Substitutions in a nanobody directed at antitoxin YezG

The target, antitoxin YezG from Bacillales: MNTSQLVELYQKIADAVIGMIPEEWNWVKLYTEYWGGYYVSFFFYVPSHGGEPVYSLDIPDRFEVDEEHFNQLKESLYNQQKSLWMQFADQEKEPWTNLTFSLASGGDMKMEYGYEDLSNLDPIEKQDRWETKHVFGE

The starting nanobody (VHH): EVQLQASGGGLVQPGGSLRLSCAASGITLSDFEMSWYRQAPGKQREVVATITSGGRISYQDSVEGRFTISRDMAKNTVYLQMNSLKPEDTAVYFCNAHRVGDDFLSYWGQGTQVTVSS

A model of the two together, with the target as the first chain:
Amino acid sequence: MNTSQLVELYQKIADAVIGMIPEEWNWVKLYTEYWGGYYVSFFFYVPSHGGEPVYSLDIPDRFEVDEEHFNQLKESLYNQQKSLWMQFADQEKEPWTNLTFSLASGGDMKMEYGYEDLSNLDPIEKQDRWETKHVFGE
Amino acid sequence: EVQLQASGGGLVQPGGSLRLSCAASGITLSDFEMSWYRQAPGKQREVVATITSGGRISYQDSVEGRFTISRDMAKNTVYLQMNSLKPEDTAVYFCNAHRVGDDFLSYWGQGTQVTVSS
């Protein structure tokens, strides 16, 4: 796997997520599950003015966003993460089933991959487990 | 907590020299690839010089022969020696630490302004 191509994909994922946030923020954490034919993705961010983390799926309901632009960013986010997954799958390496991508407003990034088979878990339970660990458990 | 503190920028005439420092805490330099980037007004941030965890060095073509990246493991500090400075070297300079392994980590320092003015 080419390291510079990988870093470029991480930046494109970051750009898409950042573009979807309609206010100043301190940090973002993105969760994605992917395996052939299956895709679930969401993030939480904390506004720079403080307050509770904001759920990405609530953004269009809480803010006046350009829906076409927002959907373009969602499509970009999907395409970049699909490309990332395919690079793992195209190599003799087991592809990830889930990822957690963390961003700080200063540019710091962290990508964590998970390889657990999640196909038999309830989506609500998977999301609650992840939120407890990454959003509310720190 | 990881912190990268960049310093050493300033105003200098063409042909002059500056040395930038990036003091790291919370990481060990031998585990990370360290880089200097720069960003001129209206332009994208670009890599200038890189030293890998194993010590392999690379430069952007426009600075090779004029700039030297180095590190002091005892001080946990990375340097960029900039000689024969030109007006086109004017930019905000940033240090970055990143590691690609089972996980990916990337940390940025605050920028330090370098201005080369005739």

The site on YezG comprised the N-terminal helix, bearing T3, L6, V7 and Y10, and a neighbouring strand running from G107 to Y113. The binder's CDR3 lay along that strand, with backbone hydrogen bonds joining binder F104 to target M111 and binder S106 to target M109. Binder V100, L105 and Y107 rested against target T3, K110 and D108, respectively, while framework residue W108 met target G107 and D108.

Every structure and effect described here came from a model's prediction, not from measurement. Residues are numbered sequentially along each chain, rather than by an antibody convention. Each step was made on the current lead, the best design up to that point, and compared with it.

1. D103E+F104V, in CDR3 of the starting design, lowered predicted affinity. Binder F104 had lain against target V7, Y10, M109 and M111, a largely hydrophobic patch spanning helix and strand, and binder D103 had sat near the like charge of target E112. The variant could not be placed reliably, so its contacts were unknown. Valine offered much less surface than the ring, and glutamate kept the negative charge, but their effects could not be separated.

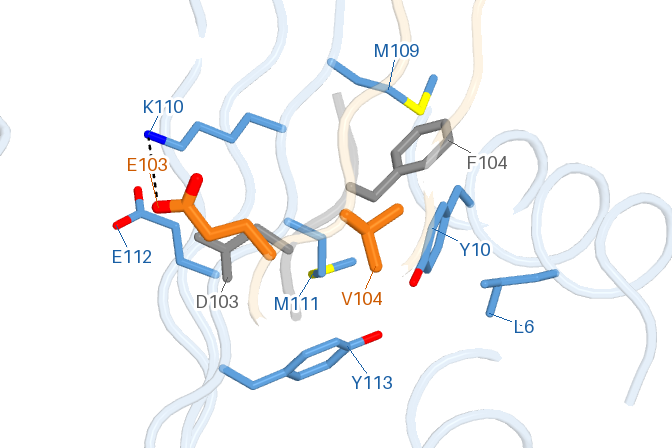
Binder D103E+F104V near target Y10, M109, M111 and E112, with old side chains in gray, new ones in orange and target residues in blue. Each close-up shows one of several predicted models, with close polar atoms joined by dashes; a bond that most other predictions lack is treated as absent in the text.

2. D103E+F104S was predicted to bind more weakly than the starting design, which remained the current lead. Again no dependable binding mode emerged. A small, polar serine seemed a poor replacement for a ring lying on the target's methionines, although D103E could have contributed to both this loss and the previous one.

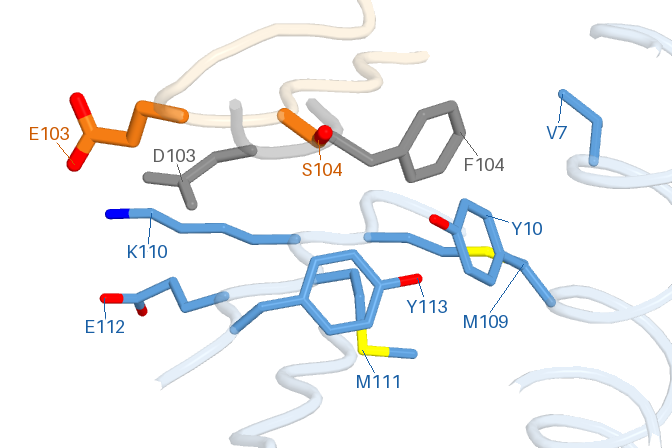
The D103E+F104S variant laid onto the earlier design's pose, with target V7, Y10, M109, M111 and E112.

3. F32Y+S106W, pairing a CDR1 substitution with one in CDR3, was predicted to bind worse and was dropped. Binder F32 had made no consistent contact with YezG, whereas S106 had paired through its backbone with target M109. The variant's position was uncertain. Tryptophan may have been too bulky so near the paired backbones, but neither substitution was tested alone.

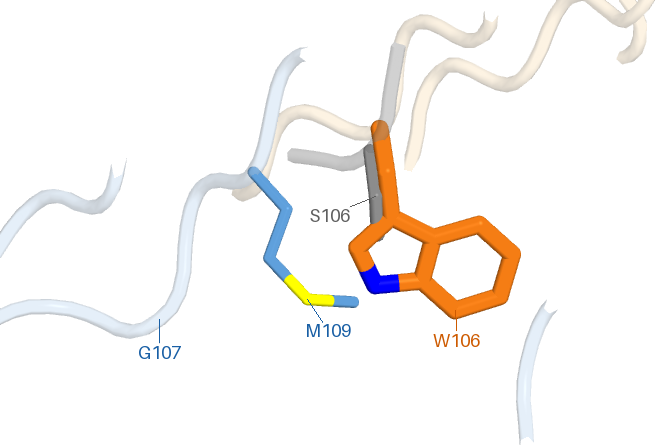
Binder S106W beside target G107 and M109.

4. With S106N alone, predicted affinity was lower, and the starting design stayed. Asparagine could in principle have kept serine's backbone hydrogen bond to target M109, yet the model found no convincing arrangement for the complex. One reading was that a polar amide, which is costly to bury without partners, did not suit the greasy surface around that methionine.

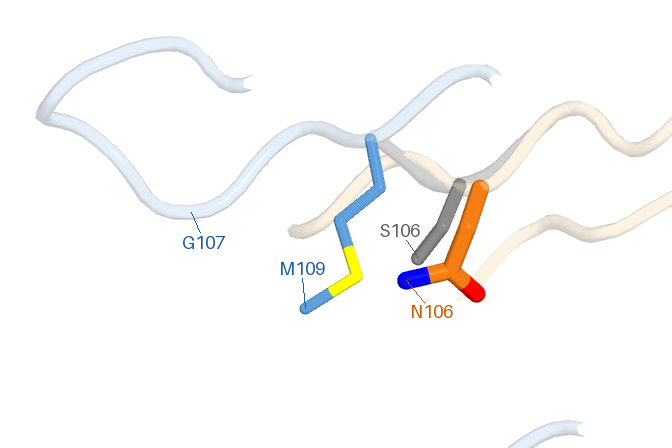
Binder S106N with target G107 and M109.

5. S106M was predicted to bind more tightly and became the current lead. The methionine preserved the backbone hydrogen bond to target M109 and added packing against target V7 and M109. Elsewhere, binder V100 gained contact with target L6. A flexible, nonpolar side chain plausibly fitted between helix and strand where serine was too short, asparagine too polar and tryptophan perhaps too large.

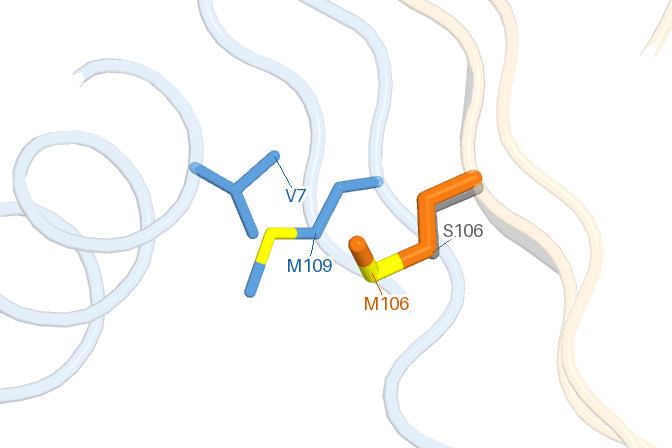
Binder S106M with target V7 and M109.

6. F104L, made on the S106M design, was predicted to bind far more weakly and was discarded. Phenylalanine had touched target V7, Y10, M109 and M111, but with leucine the binder had no trustworthy placement. Because this substitution came alone, the loss belonged to position 104. It suggested that hydrophobicity was insufficient there, and that the ring's size or flat shape mattered.

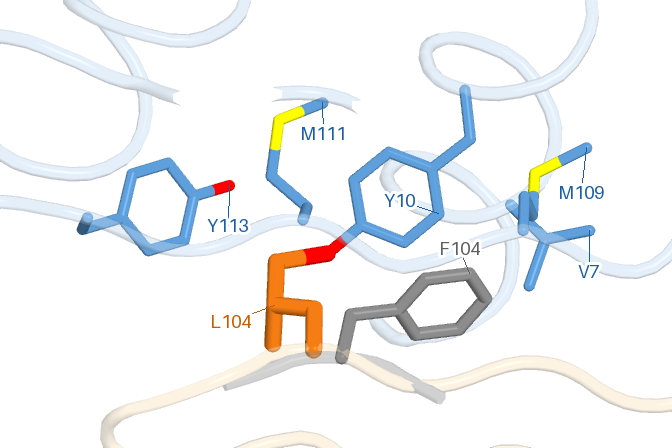
Binder F104L among target V7, Y10, M109, M111 and Y113.

7. F104I gave a far lower predicted affinity, leaving S106M as the current lead. The ring's contacts with the target helix and strand again gave way to an ill-defined complex. Isoleucine has about the volume of leucine but branches nearer the backbone, so rearranging the aliphatic bulk apparently did not make up for the missing aromatic face.

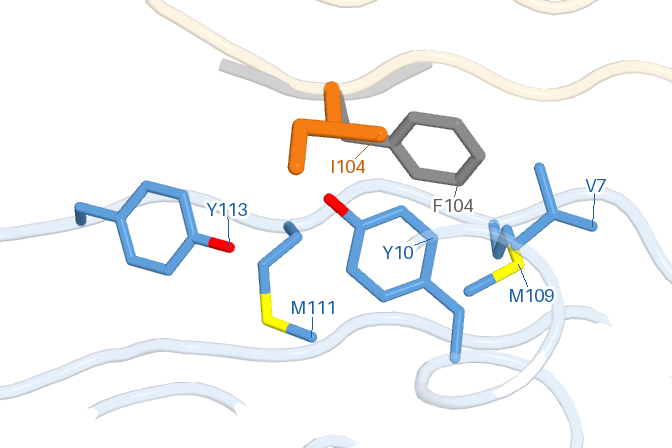
Binder F104I among target V7, Y10, M109, M111 and Y113.

8. F32W, in CDR1, was predicted to bind better and was carried forward with S106M. Neither the old phenylalanine nor the new tryptophan touched YezG consistently, so the contacts did not explain the gain. The larger ring might have supported the binder's own loops, but that was conjecture.

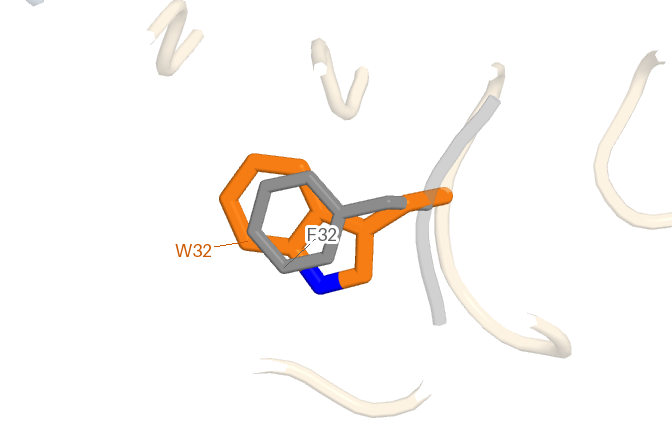
Binder F32W, with no target residue close enough to be drawn.

9. M106N+Y107H was predicted to bind far worse than the current lead, F32W+S106M, and was set aside. Binder M106 had packed against and hydrogen-bonded to target M109, and binder Y107 had leaned on target D108. The new complex was too uncertain for contacts to be read. The result agreed with asparagine's showing in step 4, though the smaller ring of histidine may have added to the loss.

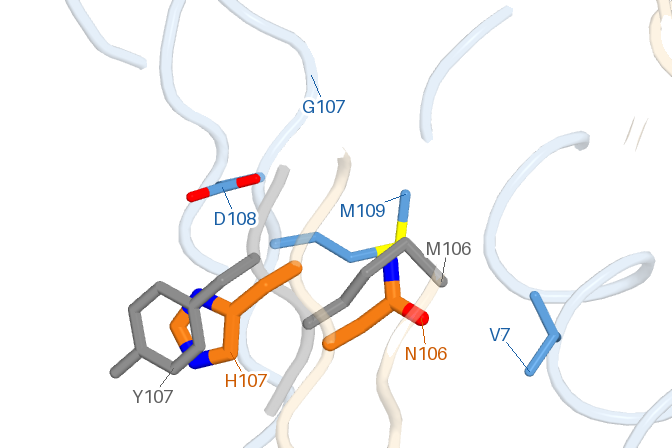
Binder M106N+Y107H near target V7, G107, D108 and M109.

10. H98V+D103G, both in CDR3, raised predicted affinity, and the pair joined the current lead. Binder H98 had been touching target T3 and V7, and valine kept only T3. Binder D103 had pressed against target E112, whereas glycine merely grazed target M111 and Y113. Meanwhile, binder E33 gained packing and a hydrogen bond with target T3, and binder F104 lost its packing on target M111. Relief of the repulsion between two carboxylates was an attractive explanation, but the rearrangement around T3 could also have been responsible.

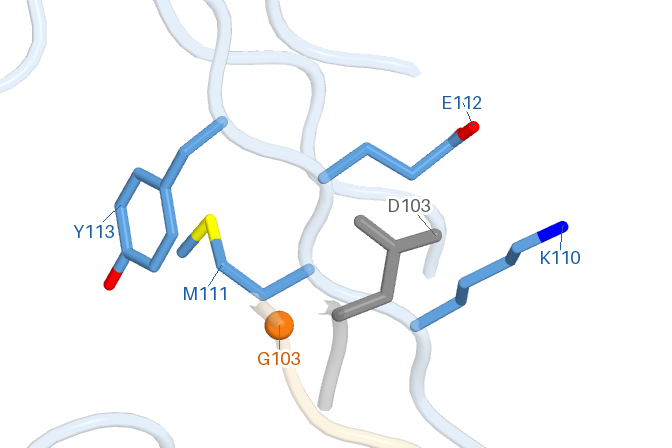
Binder D103G alongside target K110, M111, E112 and Y113.

11. E33D+G103P, in CDR1 and CDR3, was predicted to bind more tightly, and both substitutions were kept. The shorter aspartate retained the packing and hydrogen bond with target T3. Proline settled against target K110, where glycine had hardly engaged the strand. Binder D102 gained a hydrogen bond to the backbone of target Y113, framework V47 reached target S4, and binder F104 recovered its packing on target M111 while losing V7. Proline may have stiffened the loop in a shape suited to the strand, although its share could not be told from that of E33D.

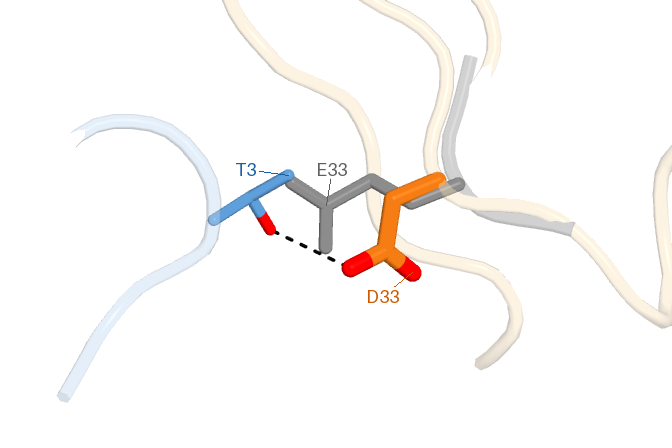
Binder E33D next to target T3.

12. Y107W left predicted affinity about the same, so the current lead kept its tyrosine. Both binder side chains rested on target D108. The larger ring found no additional partner, which suggested that extra aromatic surface had little to offer at this polar end of the strand.

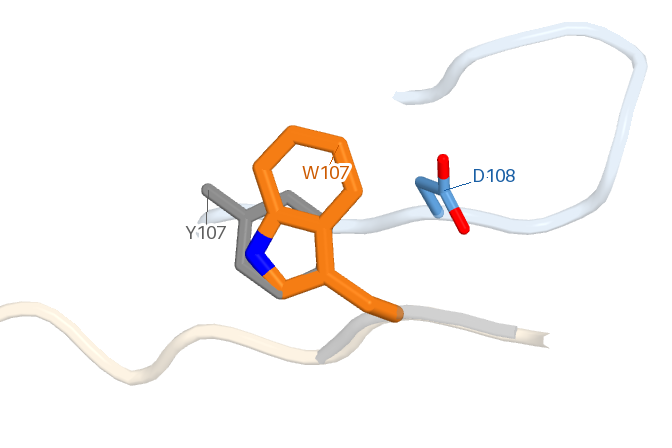
Binder Y107W next to target D108.

13. For F104Q, predicted affinity was far lower, and the current lead stood. Phenylalanine had been packing against target L6, Y10, M109 and M111, with its backbone bonded to M111. Glutamine touched target L6 and Y113 and hydrogen-bonded to Y10, but gave up the methionines and the backbone pairing. Binder Y37 and W108 picked up target V7, while binder V100 lost target L6, D102 its bond to target Y113, and W108 its packing on target G107. The new polar bond apparently could not repay the lost hydrophobic packing and the wider disturbance.

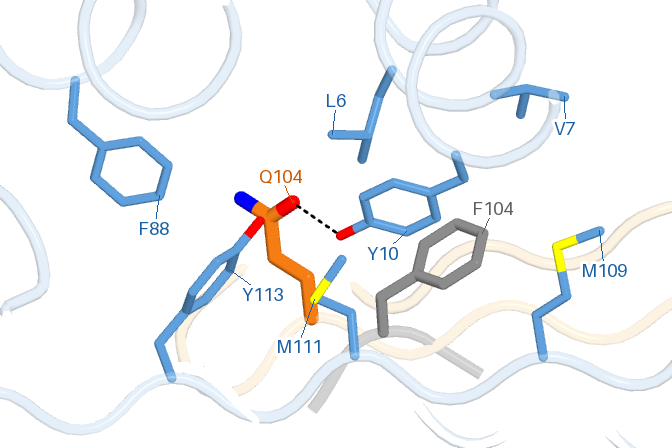
Binder F104Q with target L6, V7, Y10, F88, M109, M111 and Y113.

14. V98Q+F104I was predicted to bind far more weakly and was not retained. Binder V98 had sat on target T3, and F104 in the hydrophobic patch, but the variant's placement was unreliable. Isoleucine alone had caused a large loss on an earlier design in step 7, so it was probably sufficient here too. The effect of V98Q remained unknown.

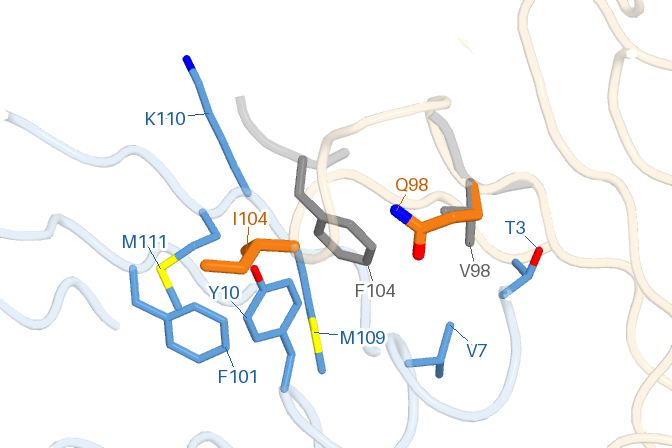
The V98Q+F104I variant laid onto the earlier design's pose, with target T3, V7, Y10, M109 and M111.

15. F104L+L105M was predicted to bind worse, leaving the current lead unchanged. Leucine at binder position 104 held the backbone hydrogen bond to target M111 and the packing on Y10, but no longer packed against L6, M109 or M111. Binder L105 had lain on target K110, whereas methionine only brushed M109 and K110. Backbone pairing thus seemed insufficient without close side-chain packing, though either substitution could have contributed.

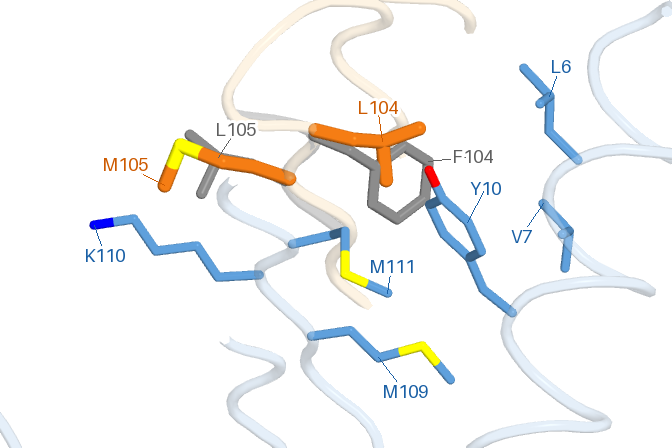
Binder F104L+L105M with target L6, V7, Y10, M109, K110 and M111.

The best design overall was the one from step 11. It carried F32W+E33D+H98V+D103P+S106M relative to the start and was predicted to bind far more tightly, with a confidently modelled interface.

Its sequence: EVQLQASGGGLVQPGGSLRLSCAASGITLSDWDMSWYRQAPGKQREVVATITSGGRISYQDSVEGRFTISRDMAKNTVYLQMNSLKPEDTAVYFCNAVRVGDPFLMYWGQGTQVTVSS

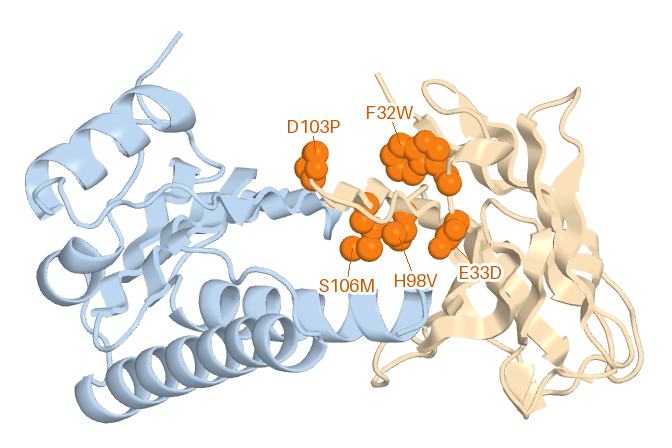
The whole final complex, with YezG in pale blue, the binder in pale orange and side chains that differ from the start as orange spheres.

Taken together, the predictions favored a CDR3 that paired with the YezG strand, binder 104 to target M111 and binder 106 to target M109, while covering the hydrophobic surface between strand and helix. Phenylalanine was preferred at 104 over every replacement tried, though no other aromatic was tested, and flexible, nonpolar methionine was preferred at 106. Alongside them, binder L105 lay on target K110, tyrosine or tryptophan at 107 served about equally against target D108, and binder D102 and W108 hydrogen-bonded to opposite ends of the strand.

The favored design also had an uncharged proline at 103, with D33 and V98 meeting target T3, although these arrived only in paired substitutions. Tryptophan at binder 32 helped without any steady contact. The predictions argued against aliphatic or polar replacements at binder 104 and asparagine at 106, and, less certainly, against a very bulky residue at 106 or an acidic one at 103, beside target E112.